What a nanobody needs to fit bacterial glutaredoxin 2

The surface of bacterial glutaredoxin 2 covered by this nanobody consisted mainly of a short helix, the loop after it and a neighbouring stretch of strand, with nonpolar side chains set among charged ones. All structures and binding changes described here were predicted by a computational model, not observed.

Target sequence: MGSTFLILYSKPGCHLCEGLQEKLTQVNQPKFILEIRDITTREDWFAVYQYEIPVLCQKLQDREKPLPRLSPRASVKQLEQMLQKYLI

Starting nanobody: QVQLQESGGGLVQAGGSLRLSCAASGFTVSRNPMGWYRQAPGKEREFVAAIARGGIPSYADSVKGRFTISRDNAKNTVYLQMNSLKPEDTAVYYCAAYLISGGFLETYWGQGTQVTVSS

The predicted pose of the binder on its target:
């Protein structure tokens, strides 16, 4: 039984990204390990994500599963419900 | 099935130009980020250029001002126009597509095309 790993693609100054990151710190269940990826540090992440961030993915070995986007106004409880429904 | 087929590589003198093509099938290039990478012998594959879903290009610093990525949506093809070529541009060039397949983000690679720049 492995840990659950999440990736948040983000960049400095992205207010929507900061909001999602803050909500993620408040999630009690499910438990997960969060990796923040600053797309400005990798040219390929920047090329792929610069107009999409914030993007939240589940990391599964060598694969990434994009999770549904929530409204910026979504509650922590709504975030928990989405994670419980879509994490595998 | 997803396929990427590169062409247009070859031998060219320093200062010359080449245009690489990447014909795609099994998905639509205009709906997905597309990129070019290169790998010289004994080195890791490195990013060269990409074009986002919205058509906005990005380039590695080493090629800015010399290379141009573009696409022809009607032909489902991505291009890399390479000008002012230098010997350090010698590499196998790979087309890449960034797709969601089966719910997962996957990178698909072409077989590569050799570019050799002589001094």
């Amino acid at each position: 039984m492995g840990s659950t790993f999440l990736i948040l693609y983000s960049k400095p100054g992205c207010h929507l990204c900061e909001g999602l990151q803050e909500k993620l710190t408040q999630v009690n269940q499910p438990k997960f390990i969060l990796e923040i990826r600053d797309i400005t540090t990798r040219e390929d992440w920047f090329a792929v994500y610069q107009y999409e961030i914030p993007v939240l993915c589940q990391k599964l070995q060598d694969r990434e599963k994009p999770l549904p986007r929530l409204s910026p106004r979504a509650s922590v409880k709504q975030l928990e419900q989405m994670l419980q429904k879509y994490l595998i | 099935q997803v396929q990427l087929q590169e062409s247009g590589g070859g031998l060219v003198q320093a200062g010359g130009s080449l245009r690489l093509s990447c014909a795609a099938s099994g998905f639509t290039v205009s709906r997905n980020p597309m990129g070019w990478y290169r790998q010289a012998p004994g080195k890791e594959r490195e990013f060269v250029a990409a074009i986002a879903r919205g058509g906005i290009p990005s380039y590695a610093d080493s090629v800015k001002g010399r290379f141009t990525i573009s696409r022809d949506n009607a032909k489902n093809t991505v291009y890399l126009q390479m000008n002012s070529l230098k010997p350090e541009d010698t590499a196998v060039y790979y087309c890449a597509a960034y797709l969601i397949s089966g719910g997962f983000l996957e990178t698909y690679w072409g077989q590569g095309t050799q570019v050799t720049v002589s001094s």

Numbering runs sequentially along each chain and follows no antibody scheme. At the start, the binder's framework residues Y37 and F47 met the target helix, while P33 in CDR1 and Y98 in CDR3 rested on target V48. CDR2 reached the loop around target Y51 and E52, and CDR3 lay along the strand between target L60 and P66. Each candidate was made from the running best and compared with it.

The first candidate changed S to M at position 58 in CDR2 and L to R at position 105 in CDR3, for a large predicted gain. Serine had touched target A47 and hydrogen bonded to Q50, whereas the longer methionine lay across target E43, F46 and A47. Binder F47 lost its own contact with A47. Arginine kept leucine's backbone hydrogen bond to target E64. Broader helix coverage may have helped, though this pair alone could not apportion credit. Both mutations were carried forward.

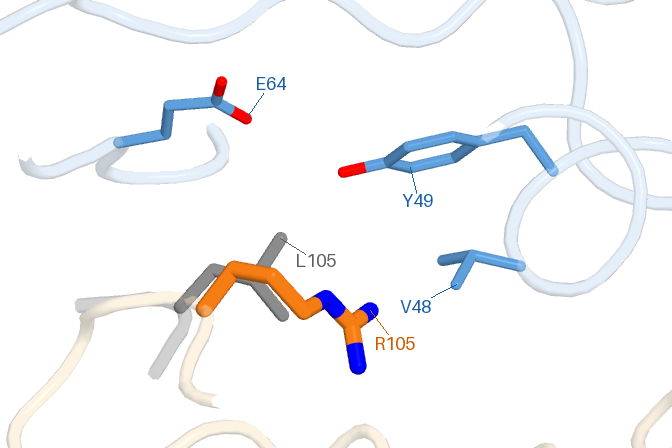
L to R at position 105, with the old side chain gray, the new one orange and target V48, Y49 and E64 blue. Here and below, any dashes link polar atoms that lie close in one sampled model; the discussion ignores those that don't recur across predictions.

Changing R to S at position 53 and I to D at position 56, both in CDR2, was predicted to be harmless but no improvement, so neither was kept. The salt bridge from binder R53 to target E52 disappeared, and aspartate hydrogen bonded to target Y51 where isoleucine had packed. Either the changes offset each other or neither mattered much.

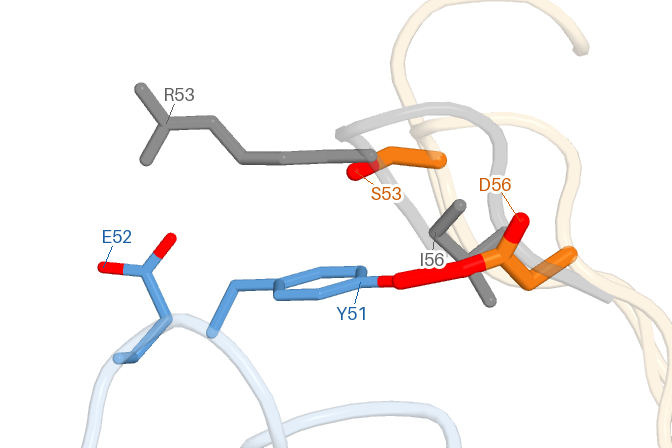
R to S at position 53 and I to D at position 56, with target Y51 and E52.

With A to W at position 52 in CDR2 and G to W at position 103 in CDR3, predicted affinity fell sharply. Binder W52 added target V48 to alanine's contact with Y51. W103 leaned on target K65 and I88, where glycine had only grazed the strand. The added contacts did not explain the loss, although one or both sites may lack room for so large a ring.

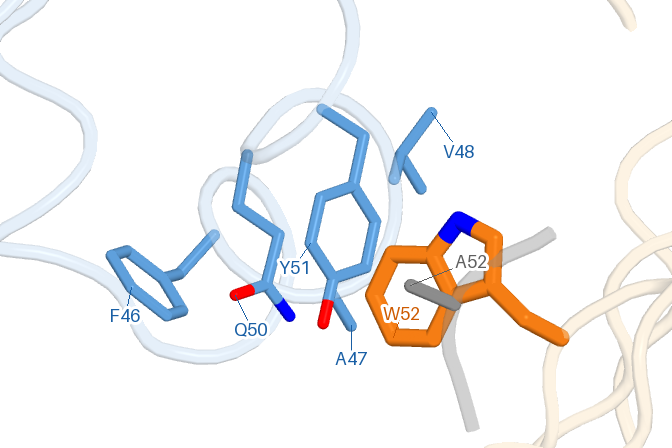
A to W at position 52, with target A47, V48 and Y51.

The mutation R to F at position 105 was expected to hurt. Phenylalanine preserved the backbone bond to target E64 and added packing against target Y49, V55, C57 and P66. That packing apparently could not replace something arginine supplied, perhaps positive charge near the acidic E64.

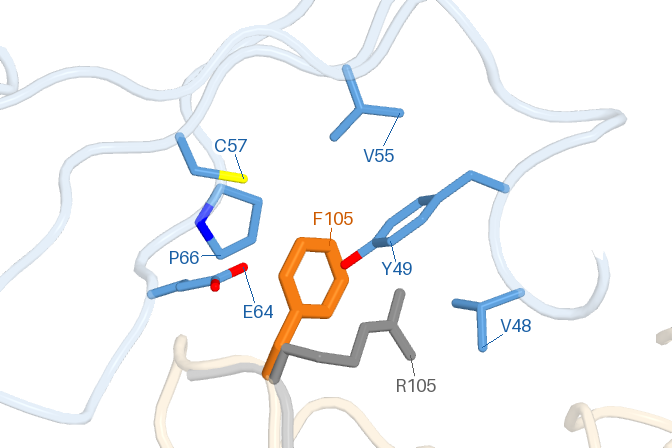
R to F at position 105, with target Y49, V55, C57, E64 and P66.

Combining R to N at position 53 with M to H at position 58 brought a predicted loss. Asparagine gave up the salt bridge to target E52. Histidine retained target F46 and hydrogen bonded to Q50, but no longer covered E43 or A47. Either mutation could have been responsible.

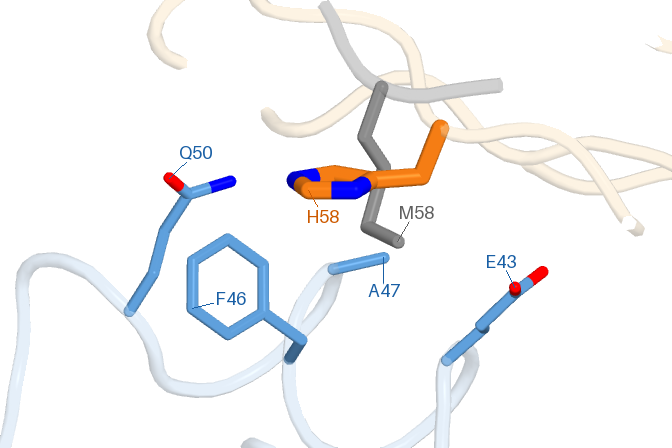
M to H at position 58, with target E43, F46, A47 and Q50.

In CDR3, Y to R at position 98 and E to A at position 106 were together expected to reduce affinity greatly. Tyrosine had covered target V48, and glutamate had formed a salt bridge with target R63. This candidate could not be placed reliably on the target, so its new contacts were unknown. Removing a nonpolar contact and a charge pair at once plausibly unsettled the loop.

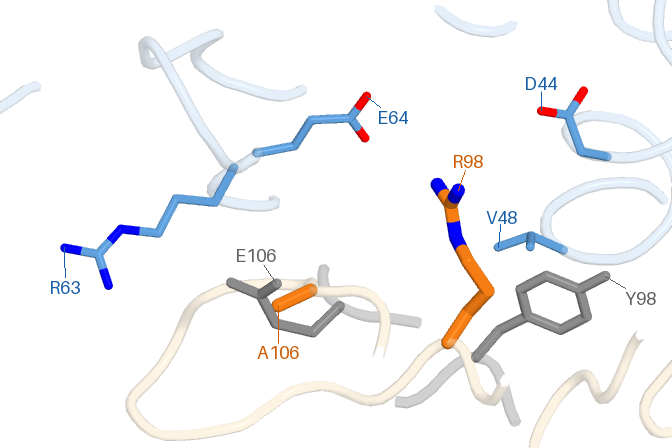
Y to R at position 98 and E to A at position 106, with target V48 and R63.

The pairing of A to Q at position 52 with G to Q at position 103 was predicted to be very harmful. Binder Q52 still met target Y51 and added a hydrogen bond to the backbone of A47, while Q103 bonded to target K65. Binder P33, however, lost target V48. Since both aromatic and polar replacements fared badly, at least one of these positions probably needed to stay small.

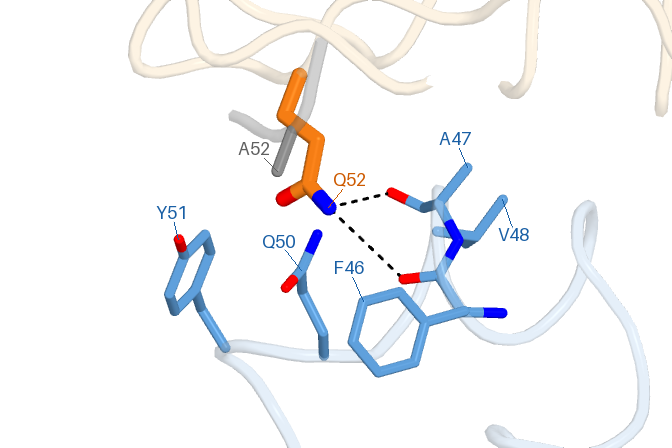
A to Q at position 52, with target A47, V48 and Y51.

Another candidate changed F to D at position 104 and E to R at position 106, and predicted affinity dropped steeply. Phenylalanine had spread over target L60, R63, E64 and K65, and glutamate had paired with R63. No dependable arrangement of the new complex emerged. Losing the ring and bringing a positive charge toward target R63 were both plausible causes.

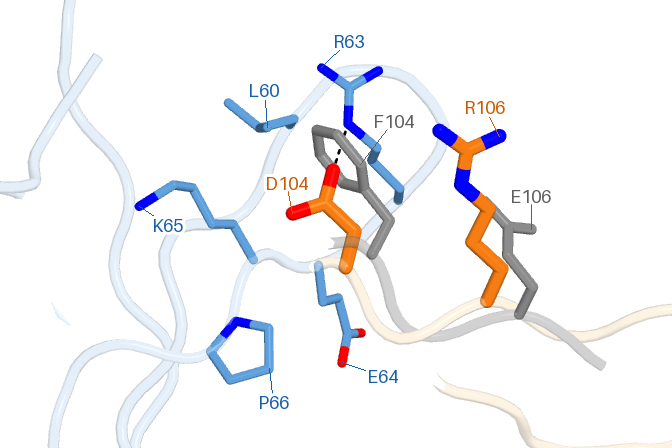
F to D at position 104 and E to R at position 106, with target L60, R63 and K65.

On its own, R to E at position 53 was expected to reduce affinity. The salt bridge to target E52 vanished, glutamate found no lasting partner, and binder F104 lost contact with target E64. An acid near E52 may have been repelled, a cost the earlier serine would have avoided.

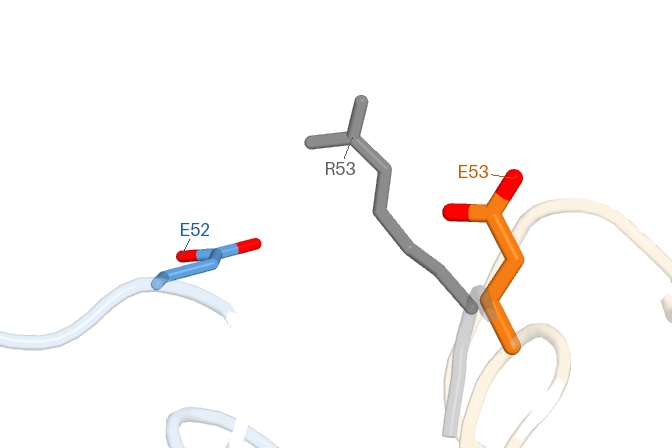
R to E at position 53, with target E52.

Mutating S to I at position 101 in CDR3 and R to K at position 105 lowered predicted affinity. Serine had brushed target R63, while isoleucine made no stable contact. Lysine kept the backbone bond to target E64, added a salt bridge with it and hydrogen bonded to target Y49. These attractive-looking contacts left the loss unexplained.

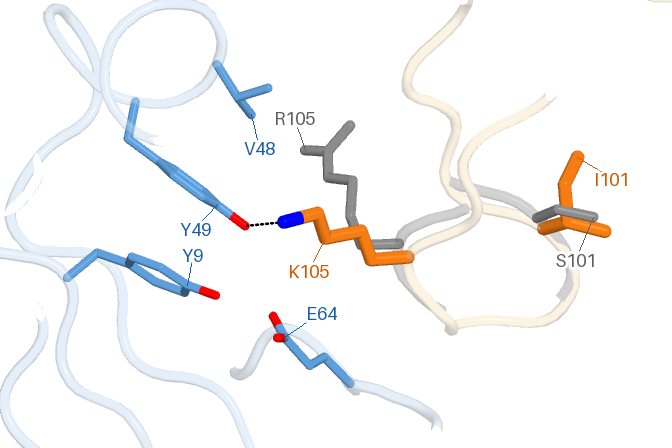
S to I at position 101 and R to K at position 105, with target Y49 and E64.

Next, P to V at position 33 in CDR1 and G to V at position 54 in CDR2 were expected to enhance affinity greatly. Binder V33 sat against target A47, where proline had met V48. V54 reached target Y51, which glycine had not engaged. Valine's compact, nonpolar branch seemed suited to a methyl group and an aromatic ring, though neither mutation was tested alone. This candidate became the running best.

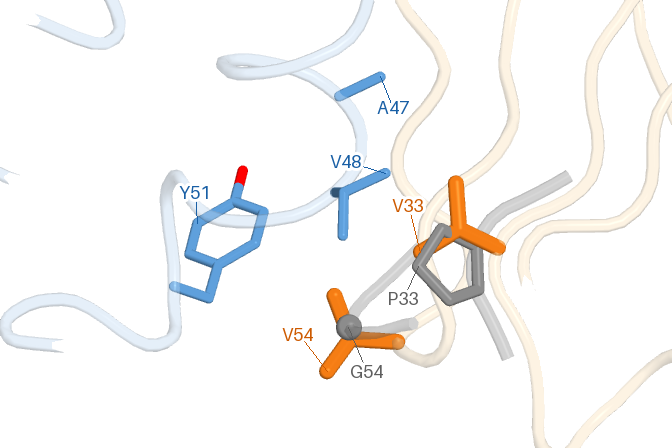
P to V at position 33 and G to V at position 54, with target A47, V48 and Y51.

Tried alone, R to K at position 105 was predicted to be harmful. Lysine again supplemented the backbone bond with a salt bridge to target E64 and a hydrogen bond to target Y49, while binder V33 lost target A47. Positive charge was apparently not enough, so arginine's reach or flat guanidinium group may have mattered.

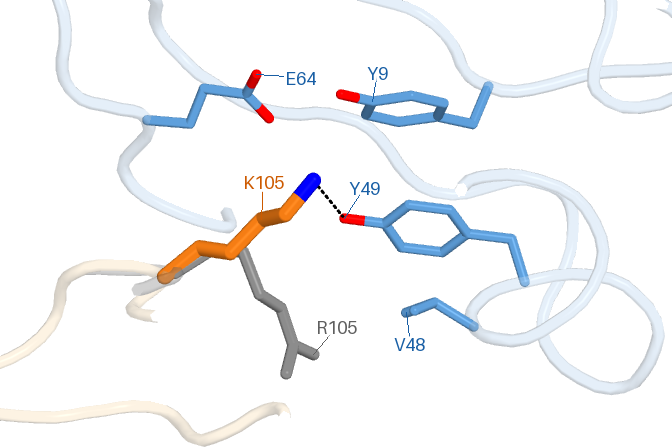
R to K at position 105, with target Y9, V48, Y49 and E64.

Changing R to E at position 105 gave a large predicted loss. Glutamate retained the backbone bond, hydrogen bonded to target Y49 and touched P66, but put a negative charge beside target E64. Repulsion probably contributed, and binder V33 again slipped off target A47.

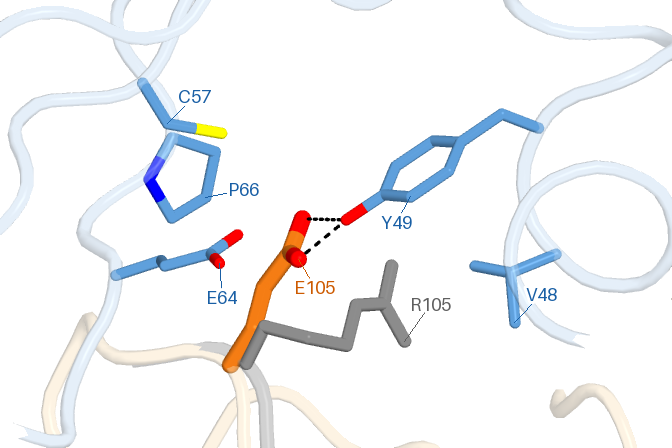
R to E at position 105, with target Y49, E64 and P66.

A candidate with V to P at position 54 and R to F at position 105 was expected to hurt. Proline maintained valine's contact with target Y51, phenylalanine again settled among target Y49, V55, C57 and P66, and binder V33 lost target A47. Phenylalanine had already been unfavorable alone, so proline's effect remained uncertain.

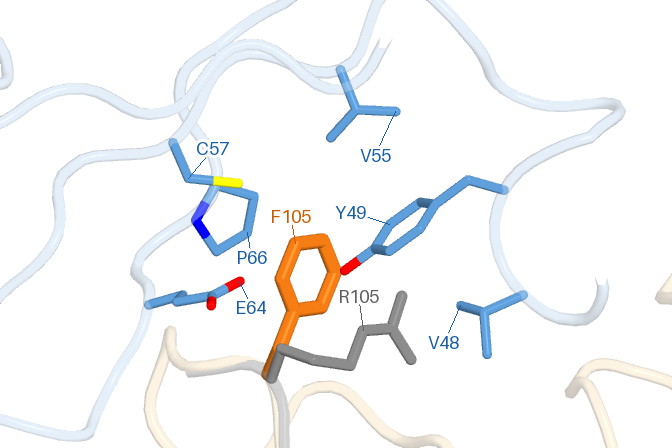
R to F at position 105, with target V48, Y49, V55, C57, E64 and P66.

With S to V at position 101, predicted affinity rose. Both side chains only skimmed target R63, so the contacts offered no explanation. The branched valine might have steadied the shape of CDR3. The mutation joined the running best.

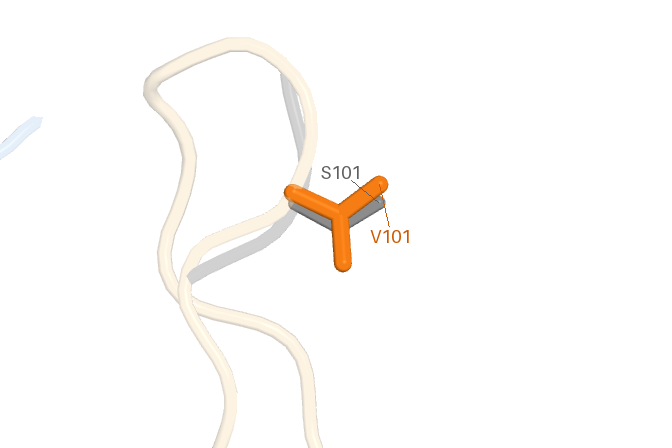
S to V at position 101, with no target residue near enough to draw.

Changing M to S at position 58 restored the starting residue and produced a predicted loss. Methionine's packing across target E43, F46 and A47 gave way to a glancing contact with Q50. Binder F47 regained target A47 as binder V33 lost it. This single mutation showed that methionine contributed in its own right, probably by covering the helix.

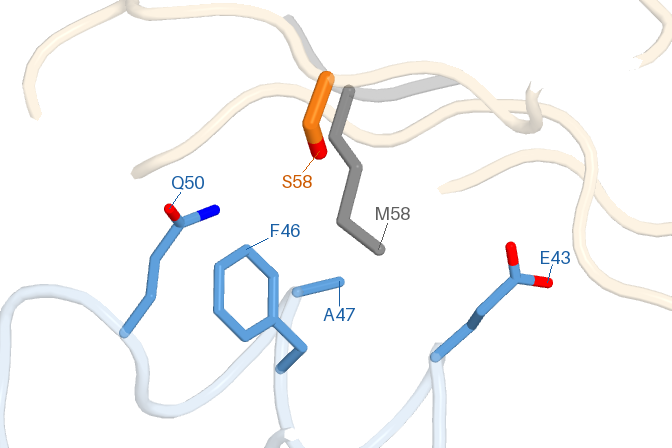
M to S at position 58, with target E43, F46, A47 and Q50.

The mutation R to Y at position 105 was predicted to be strongly harmful. Tyrosine held the backbone bond to target E64 and added contacts with Y49, C57 and P66, while target A47 passed from binder V33 to binder F47. As with phenylalanine, aromatic packing seemed a poor substitute for arginine, though the contacts did not explain the larger penalty.

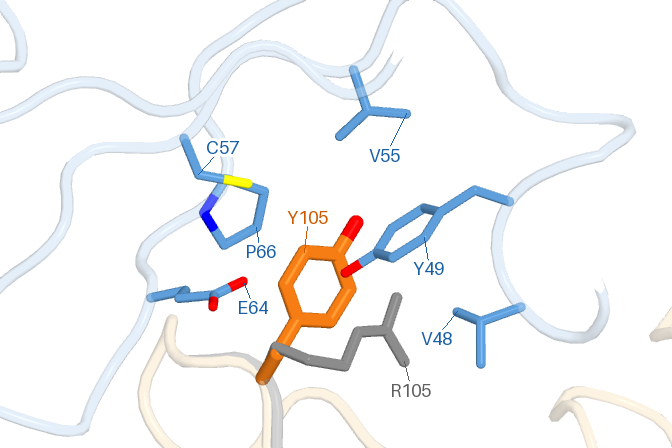
R to Y at position 105, with target Y49, C57, E64 and P66.

The best design overall carried P to V at position 33, G to V at position 54, S to M at position 58, S to V at position 101 and L to R at position 105. Its predicted affinity was far above that of the start, and its interface was modelled with confidence.

Final nanobody: QVQLQESGGGLVQAGGSLRLSCAASGFTVSRNVMGWYRQAPGKEREFVAAIARVGIPMYADSVKGRFTISRDNAKNTVYLQMNSLKPEDTAVYYCAAYLIVGGFRETYWGQGTQVTVSS

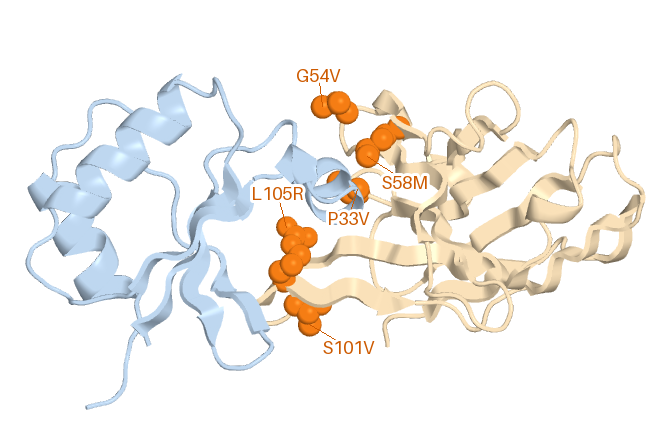
The final complex, with the target pale blue, the binder pale orange and side chains that differ from the start as orange spheres.

Against this target, the predictions favored nonpolar coverage of the helix and loop: binder M58 across target E43, F46 and A47, binder V33 and Y98 around target V48, and binder A52, V54 and I56 against target Y51. Along the strand, the favored design kept hydrophobic I100 and F104, with valine preferred to serine at position 101. It also paired binder R53 with target E52 and binder E106 with target R63. At binder position 105, arginine was preferred to lysine, glutamate and both aromatics tried, although each made more contacts. The predictions argued against acids at positions 53 and 105, enlarging positions 52 and 103 together, and replacing E106 along with either Y98 or F104.